# Mutating a minibinder against an Exiguobacterium glutaredoxin family protein

The target is a glutaredoxin family protein from Exiguobacterium.

Target sequence: MKITVYTSENCTFCKLQKEFMLEKGLNYTNVNIYESKEKFDAFKSEDGIGTPLTIVEKDNGEKVKIHGFNLLEIEKQLQLSDNN

Starting binder sequence: MELLEKLLEVGERIYEESGFKYEEIGNSEEKMEELYKKFIEKLKKEGVSPEEVREFLERYKNSSDKEIRRELRKRGYFLRLLFAYAAVKSLQQ

Co-folded model of the target and the binder:
Amino acid sequence: MKITVYTSENCTFCKLQKEFMLEKGLNYTNVNIYESKEKFDAFKSEDGIGTPLTIVEKDNGEKVKIHGFNLLEIEKQLQLSDNN
Amino acid sequence: MELLEKLLEVGERIYEESGFKYEEIGNSEEKMEELYKKFIEKLKKEGVSPEEVREFLERYKNSSDKEIRRELRKRGYFLRLLFAYAAVKSLQQ
């Protein structure tokens, strides 16, 4: 499972997403969309509208895009336990 | 627990009055910011100072009070989002 989080500066939801990933011990790649043209282009190629945008590539080949900081979808798609 | 219950009650009223669905809020930081500001304003009107809110949210973030996290999970995803958002915003001030 490969997780990429597209972020920007001054983004409260991005801070929340990063804190969530750290708390759950989940590895992910952070892509700041304003660091370079290449990173912004990658964000738009994933149909990016706003940050955060979380891309989950599962081992079975399934790809999920999570817009914003949606706890319901994050927990559902990552199969996380509430009390781990 | 009296402060926690007031925060939960005010938060629920803000959500109900907004007419927004959770998905709309989770996808729009602008909508979340609007609800956060109303939350703080209502708390001030009901006698809860910004310092009291900040102190409570620091305890919430430090995970030293697992009862708060358990109560939040019972109340649904909006209140979990609101408290998490408020904690970040409160520490920026």
């Amino acid at each position: 499972m490969k997780i990429t989080v597209y972020t920007s500066e001054n983004c409260t939801f991005c801070k929340l997403q990063k804190e969530f990933m750290l708390e759950k011990g989940l590895n992910y790649t952070n892509v700041n969309i304003y660091e370079s043209k290449e990173k912004f282009d990658a964000f738009k190629s994933e149909d990016g509208i706003g940050t955060p945008l979380t891309i989950v590539e599962k081992d079975n080949g399934e790809k999920v895009k999570i817009h914003g900081f949606n706890l319901l979808e994050i927990e559902k798609q990552l199969q996380l336990s509430d009390n781990n | 627990m009296e402060l926690l219950e007031k925060l939960l009650e005010v938060g629920e009223r803000i959500y109900e009055e907004s007419g927004f669905k959770y998905e709309e809020i989770g996808n729009s930081e602008e909508k979340m910011e609007e609800l956060y500001k109303k939350f703080i304003e209502k708390l001030k009107k009901e006698g809860v100072s910004p310092e009291e809110v900040r102190e409570f949210l620091e305890r919430y973030k430090n995970s030293s009070d697992k009862e708060i996290r358990r109560e939040l999970r019972k109340r649904g995803y909006f209140l979990r989002l609101l408290f998490a958002y408020a904690a970040v915003k409160s520490l920026q001030q």

Every structure and binding outcome here comes from computational prediction, and none has been measured.

## 1. I40L and L81I

The binder's I40, in helix 3, has no steady contact with the target, while L81, in helix 6, rests against target F69. What happens when I40L and L81I swap each for its isomer?

The pair is predicted to be deleterious, and the starting design remains the baseline. The mutant cannot be placed reliably on the target, so no contacts show which mutation matters.

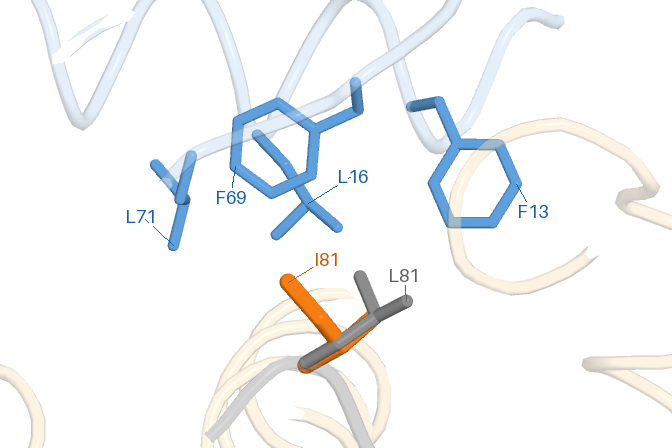
L81I is shown near target F13, L16, F69 and L71, with the old side chain gray, the new one orange and target residues blue. Throughout, dashed lines are the polar contacts of just the one model drawn; the discussion ignores those that don't recur across predictions.

## 2. G26A and Q92N

G26, in binder helix 2, forms a backbone-to-backbone hydrogen bond with target F69, and Q92, in helix 6, grazes target K15. How does the binder fare with G26A and Q92N?

The modelled interaction gets weaker, and no convincing complex emerges. One mutation adds a methyl group and the other shortens an amide side chain, but their effects cannot be separated here.

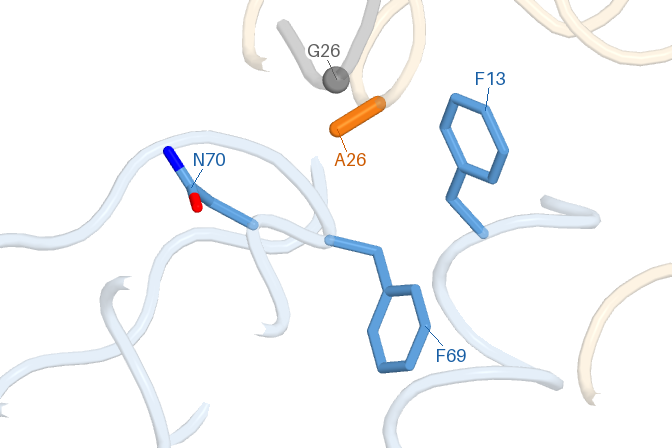
G26A is shown with target F13, F69 and N70.

## 3. N27S

The binder's N27, in helix 2, brushes H67 and G68 of the target. What comes of N27S, which keeps the side chain polar but makes it smaller?

In this background the mutation is predicted to be deleterious. The binder's placement becomes uncertain, which the faint original contacts do not explain.

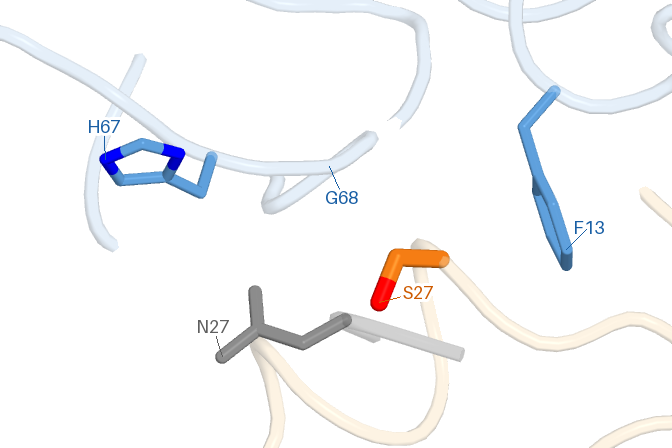
N27S appears beside target F13, H67 and G68.

## 4. E29Q and M32V

In binder helix 3, E29 lies against target T12 and F13, hydrogen bonding to both backbones and to the T12 side chain. Nearby, binder M32 also leans on target F13. What do E29Q and M32V do together?

The modelled interaction gets much weaker, leaving no dependable arrangement. Target T12 and F13 begin a helix, where exposed backbone NH groups generally welcome a negative charge. Neutralizing the glutamate may therefore be costly, though the shorter valine could also contribute.

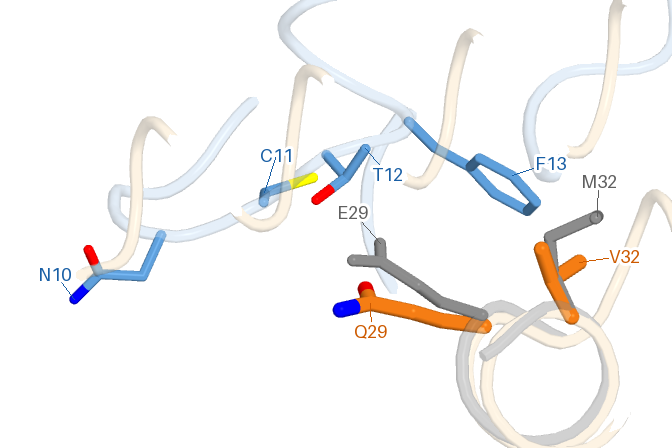
E29Q and M32V are overlaid on the earlier design's pose, near target N10, C11, T12 and F13.

## 5. E23F and E29I

Binder E23, in helix 2, only skims target N70, whereas binder E29 hydrogen bonds to target T12 and F13. What if E23F and E29I make both glutamates hydrophobic?

This mutant is predicted to be strongly deleterious and has no well-defined binding mode. Isoleucine's side chain cannot accept hydrogen bonds, a plausible cause, but the phenylalanine's share is unknown.

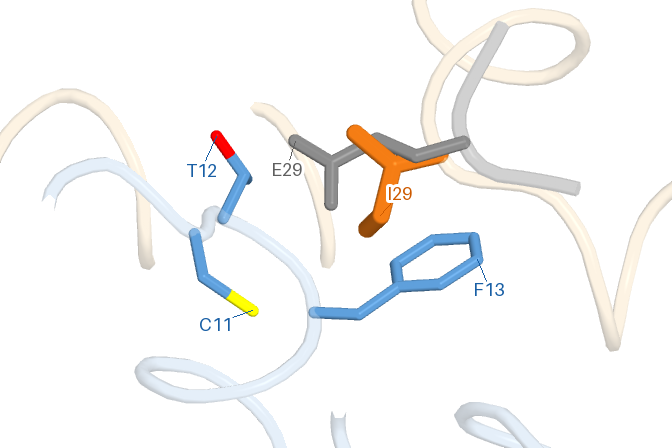
E29I is laid onto the earlier design's pose beside target C11, T12 and F13.

## 6. Y85L

From binder helix 6, Y85 covers target T12, F13 and L16. How does Y85L, trading an aromatic ring for a smaller aliphatic group, affect the complex?

The modelled interaction becomes far weaker, and the binder finds no clear position. This lone mutation suggests that hydrophobicity is not enough here: the patch probably needs the reach and broad face of the ring.

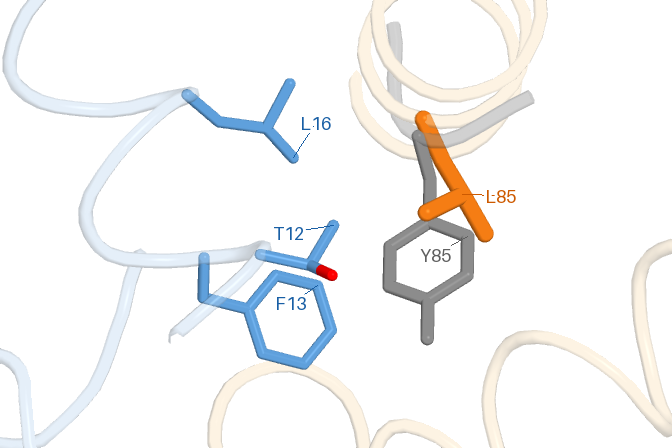
Y85L is shown with target T12, F13 and L16.

## 7. E29D and Y85A

Binder E29 and Y85 both meet target T12 and F13, with the tyrosine also reaching target L16. What follows when E29D shortens the acid and Y85A removes the ring?

The combination is predicted to be highly deleterious, with no trustworthy complex to inspect. Given Y85L, losing the ring could be enough, so whether aspartate can replace glutamate stays open.

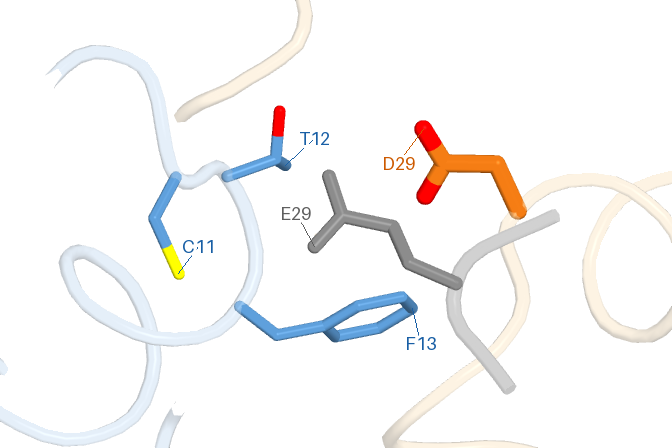
E29D appears next to target C11, T12 and F13.

## 8. R80K and Y85E

In binder helix 6, R80 forms a salt bridge with target E75, while Y85 sits on target T12, F13 and L16. Where do R80K and Y85E lead?

They make the modelled interaction much weaker and leave the docking unresolved. Lysine keeps the positive charge, while glutamate brings a charge to a largely nonpolar patch. Y85E is thus the likelier cause, although R80K is not tested alone.

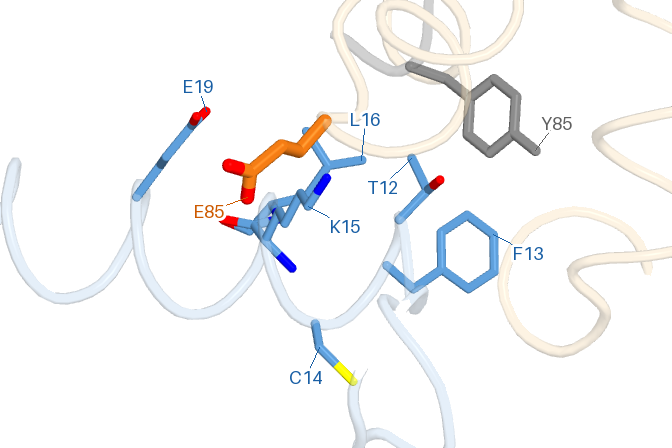
Y85E is overlaid on the earlier design's pose among target T12, F13, C14, K15, L16 and E19.

## 9. S28N

S28, in the loop between binder helices 2 and 3, makes only glancing contact with target F13. What is the effect of S28N?

It is predicted to be deleterious. The asparagine still just grazes target F13, but binder E29 loses its hydrogen bonds to the backbone of target T12 and F13. Binder Y22 loses its bond to the backbone of target L71 while settling against target N70, and binder R80 approaches the like-charged target K24. The loop may help position the helices on either side.

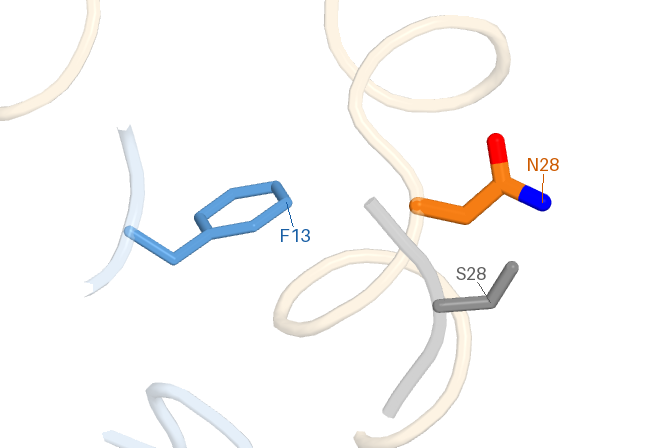
S28N is shown beside target F13.

## 10. G26A and L81I

Binder G26 and L81 both contact target F69, the first through a backbone hydrogen bond and the second through side-chain packing. What happens when G26A and L81I are paired?

The modelled interaction gets much stronger, and this mutant becomes the baseline. A26 keeps the backbone bond and now rests on target N70, while I81 contacts target L71 as well as F69. Binder Y22 gains packing and a hydrogen bond with target N70, plus a bond to the backbone of target L72.

The added methyl and shifted branch seem to improve the fit around this stretch of the target. Each mutation appeared earlier in a deleterious pair, so either they need each other or I40L and Q92N masked their value.

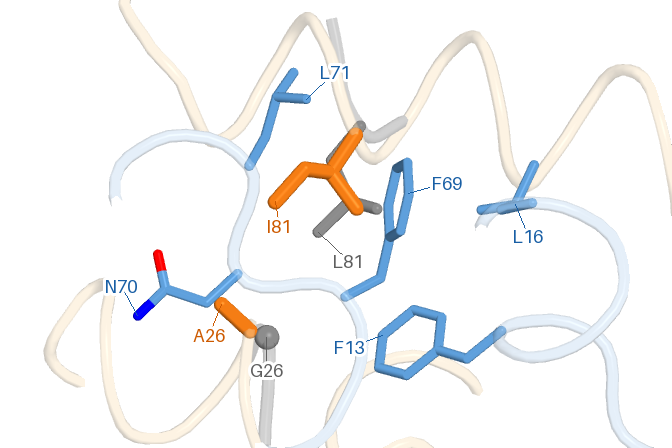
G26A and L81I are shown with target F13, L16, F69, N70 and L71.

## 11. A26M

In the new baseline, binder A26 bonds to the backbone of target F69 and touches target N70. What does the longer side chain of A26M bring?

The mutation is predicted to be deleterious. Methionine keeps both contacts and adds packing against target F69, but binder R80 no longer rests on target L71. The extra bulk may disturb the surrounding fit, so an added contact need not be a gain.

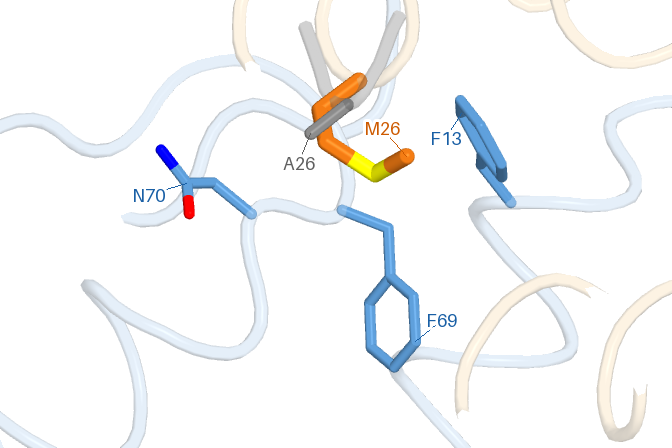
A26M appears with target F13, F69 and N70.

## 12. A26I and K89M

Binder A26 sits against target F69 and N70, while K89, in helix 6, scarcely reaches target T12. How do A26I and K89M play out?

The modelled interaction is much weaker. I26 retains the backbone bond and presses on target F69 and N70, and M89 has no steady target contact. A branched residue may crowd position 26, or the lysine's charge may be missed, but the contacts establish neither.

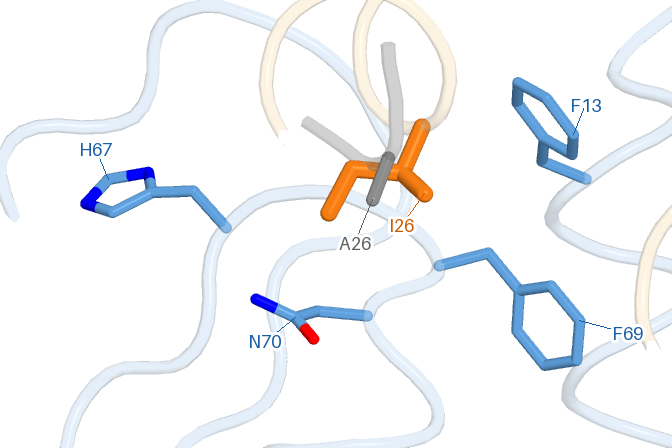
A26I is shown among target F13, H67, F69 and N70.

## 13. K89E

Binder K89 lies at the edge of the interface, lightly touching target T12. What happens when K89E reverses its charge?

The reversal is predicted to be strongly deleterious. E89 makes no steady target contact, the salt bridge from binder K61 to target E19 disappears, and binder V88 loses its packing on target K15. Both replacements of K89 remove a positive charge, so a longer-range electrostatic role is plausible.

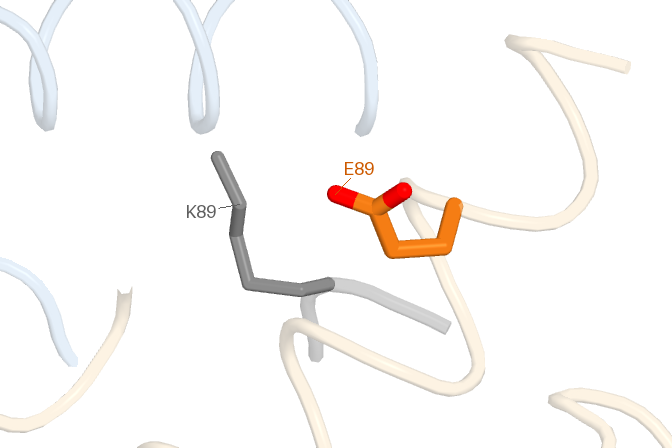
K89E is shown with the old binder laid onto the new pose, and no target residue is close enough to draw.

## 14. E29L

Binder E29 nestles against target T12 and F13 and hydrogen bonds to their backbones. What results from E29L, which offers similar bulk without the charge?

The modelled interaction gets far weaker, with no reliable placement of the binder. This mutation isolates position 29, and suggests that nonpolar packing cannot replace the carboxylate at the tip of the target helix.

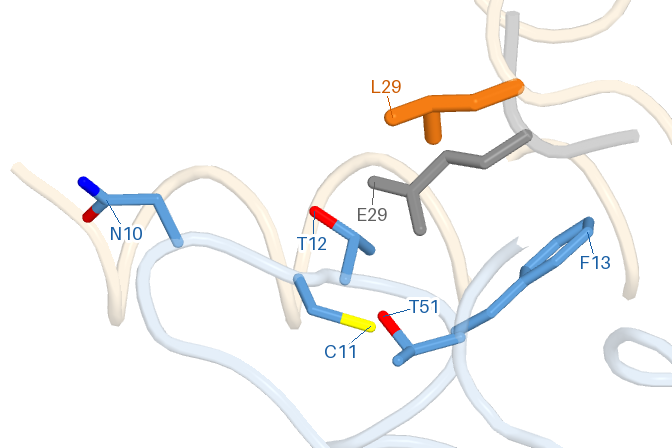
E29L is overlaid on the earlier design's pose near target N10, C11, T12, F13 and T51.

## 15. E29P

E29 reaches the backbone of target T12 and F13 from the start of binder helix 3. How does a rigid ring fare there in E29P?

It is predicted to be highly deleterious, and the binding mode is uncertain. Proline is often tolerated at the start of a helix, so the lost hydrogen bonds seem a likelier cause than a damaged fold.

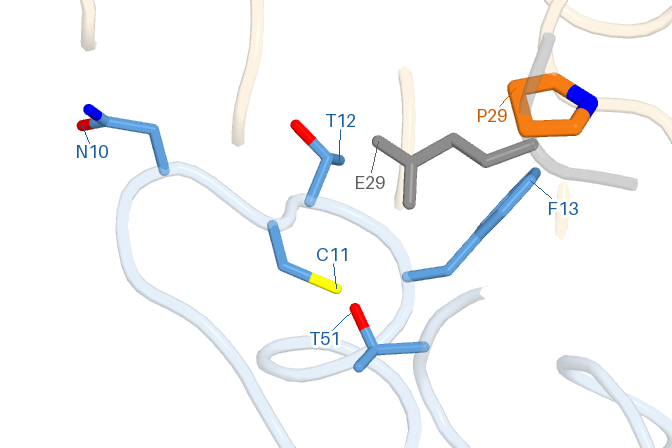
E29P is shown with target N10, C11, T12, F13 and T51.

## 16. E29L and Q92N

Binder E29 bonds to target T12 and F13, while binder Q92 only brushes target K15. What does combining E29L with Q92N do?

The modelled interaction becomes much weaker, and no credible complex forms. E29L does this alone, so little can be learned about Q92N.

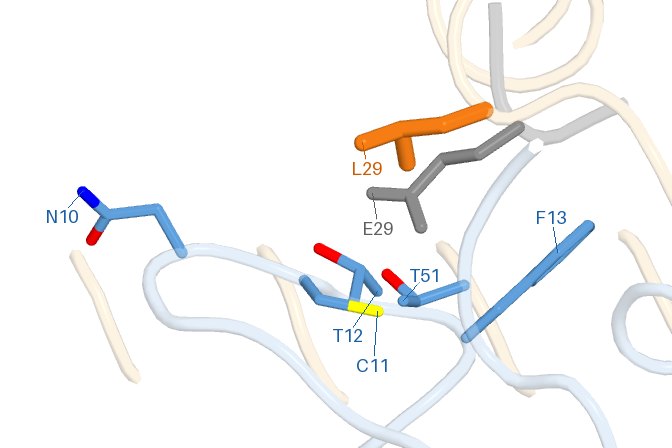
E29L is laid onto the earlier design's pose beside target N10, C11, T12, F13 and T51.

## 17. A84T

A84, in binder helix 6, sets its methyl group against target L16. What changes with the larger, more polar side chain of A84T?

The mutation is predicted to be strongly deleterious. T84 still touches target L16, but binder Y22 loses its packing on target N70. Threonine may fit this spot poorly or strain the helix, though the contacts hardly explain so large an effect.

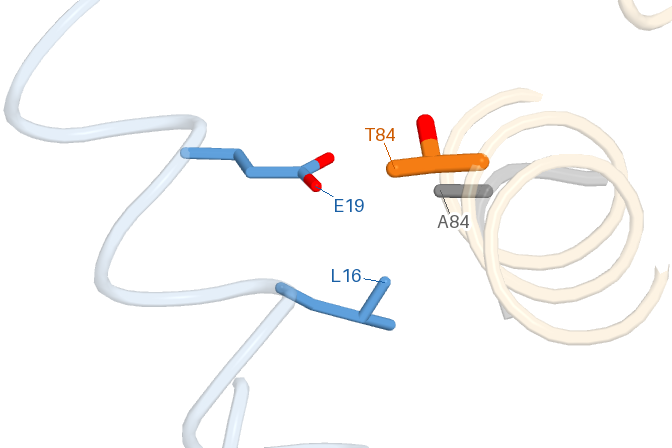
A84T appears beside target L16 and E19.

## 18. N27S

In the baseline carrying G26A and L81I, binder N27 lies against target H67. What does N27S do here?

It is predicted to be beneficial, and the mutant becomes the baseline. S27 only grazes target H67 and G68, so added contact at this position does not explain the gain. The same mutation was predicted to be deleterious in the starting design; perhaps the smaller side chain helps only once the neighboring fit has changed.

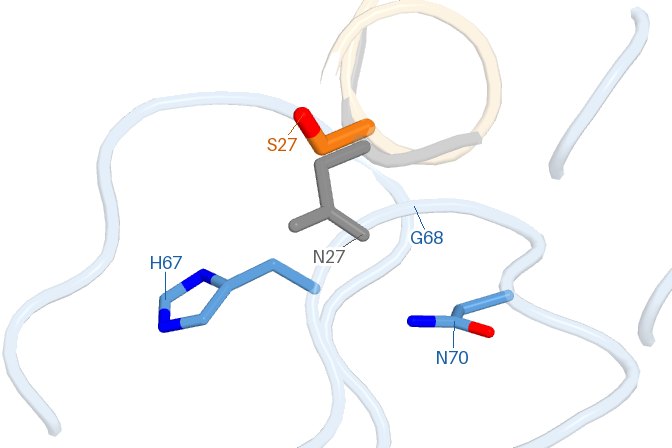
N27S is shown with target H67, G68 and N70.

## What the target wants from a binder

The best design carries G26A, N27S and L81I, and its modelled interaction is much stronger than that of the starting design.

Final binder sequence: MELLEKLLEVGERIYEESGFKYEEIASSEEKMEELYKKFIEKLKKEGVSPEEVREFLERYKNSSDKEIRRELRKRGYFLRILFAYAAVKSLQQ

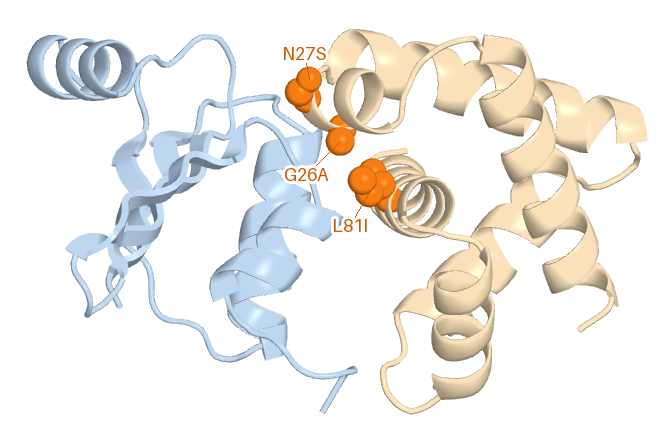
The whole final complex shows the target in pale blue and the binder in pale orange, with side chains that differ from the start as orange spheres.

Along the target helix bearing T12, F13 and L16, the predictions favor a glutamate at binder position 29 to bond with the exposed backbone, and a broad aromatic side chain, here tyrosine, at 85. Binder M32, V88 and a small A84 complete the nonpolar cover.

Around target F69 to L72, they favor alanine at binder position 26 together with isoleucine at 81 and, in that setting, serine at 27. Binder Y22 and Y77 supply both packing and hydrogen bonds. Basic side chains meet the surrounding acids: binder K61, R69, R73 and R80 pair with target E19, E23, D82 and E75, respectively, although none is tested alone.

The predictions disfavor removing the binder's carboxylate at 29 or ring at 85, exceeding alanine's size at 26 or 84, and placing asparagine at 28 or glutamate at 89. They also favor retesting small mutations after the baseline changes, since the same substitution can be deleterious in one background and beneficial in another.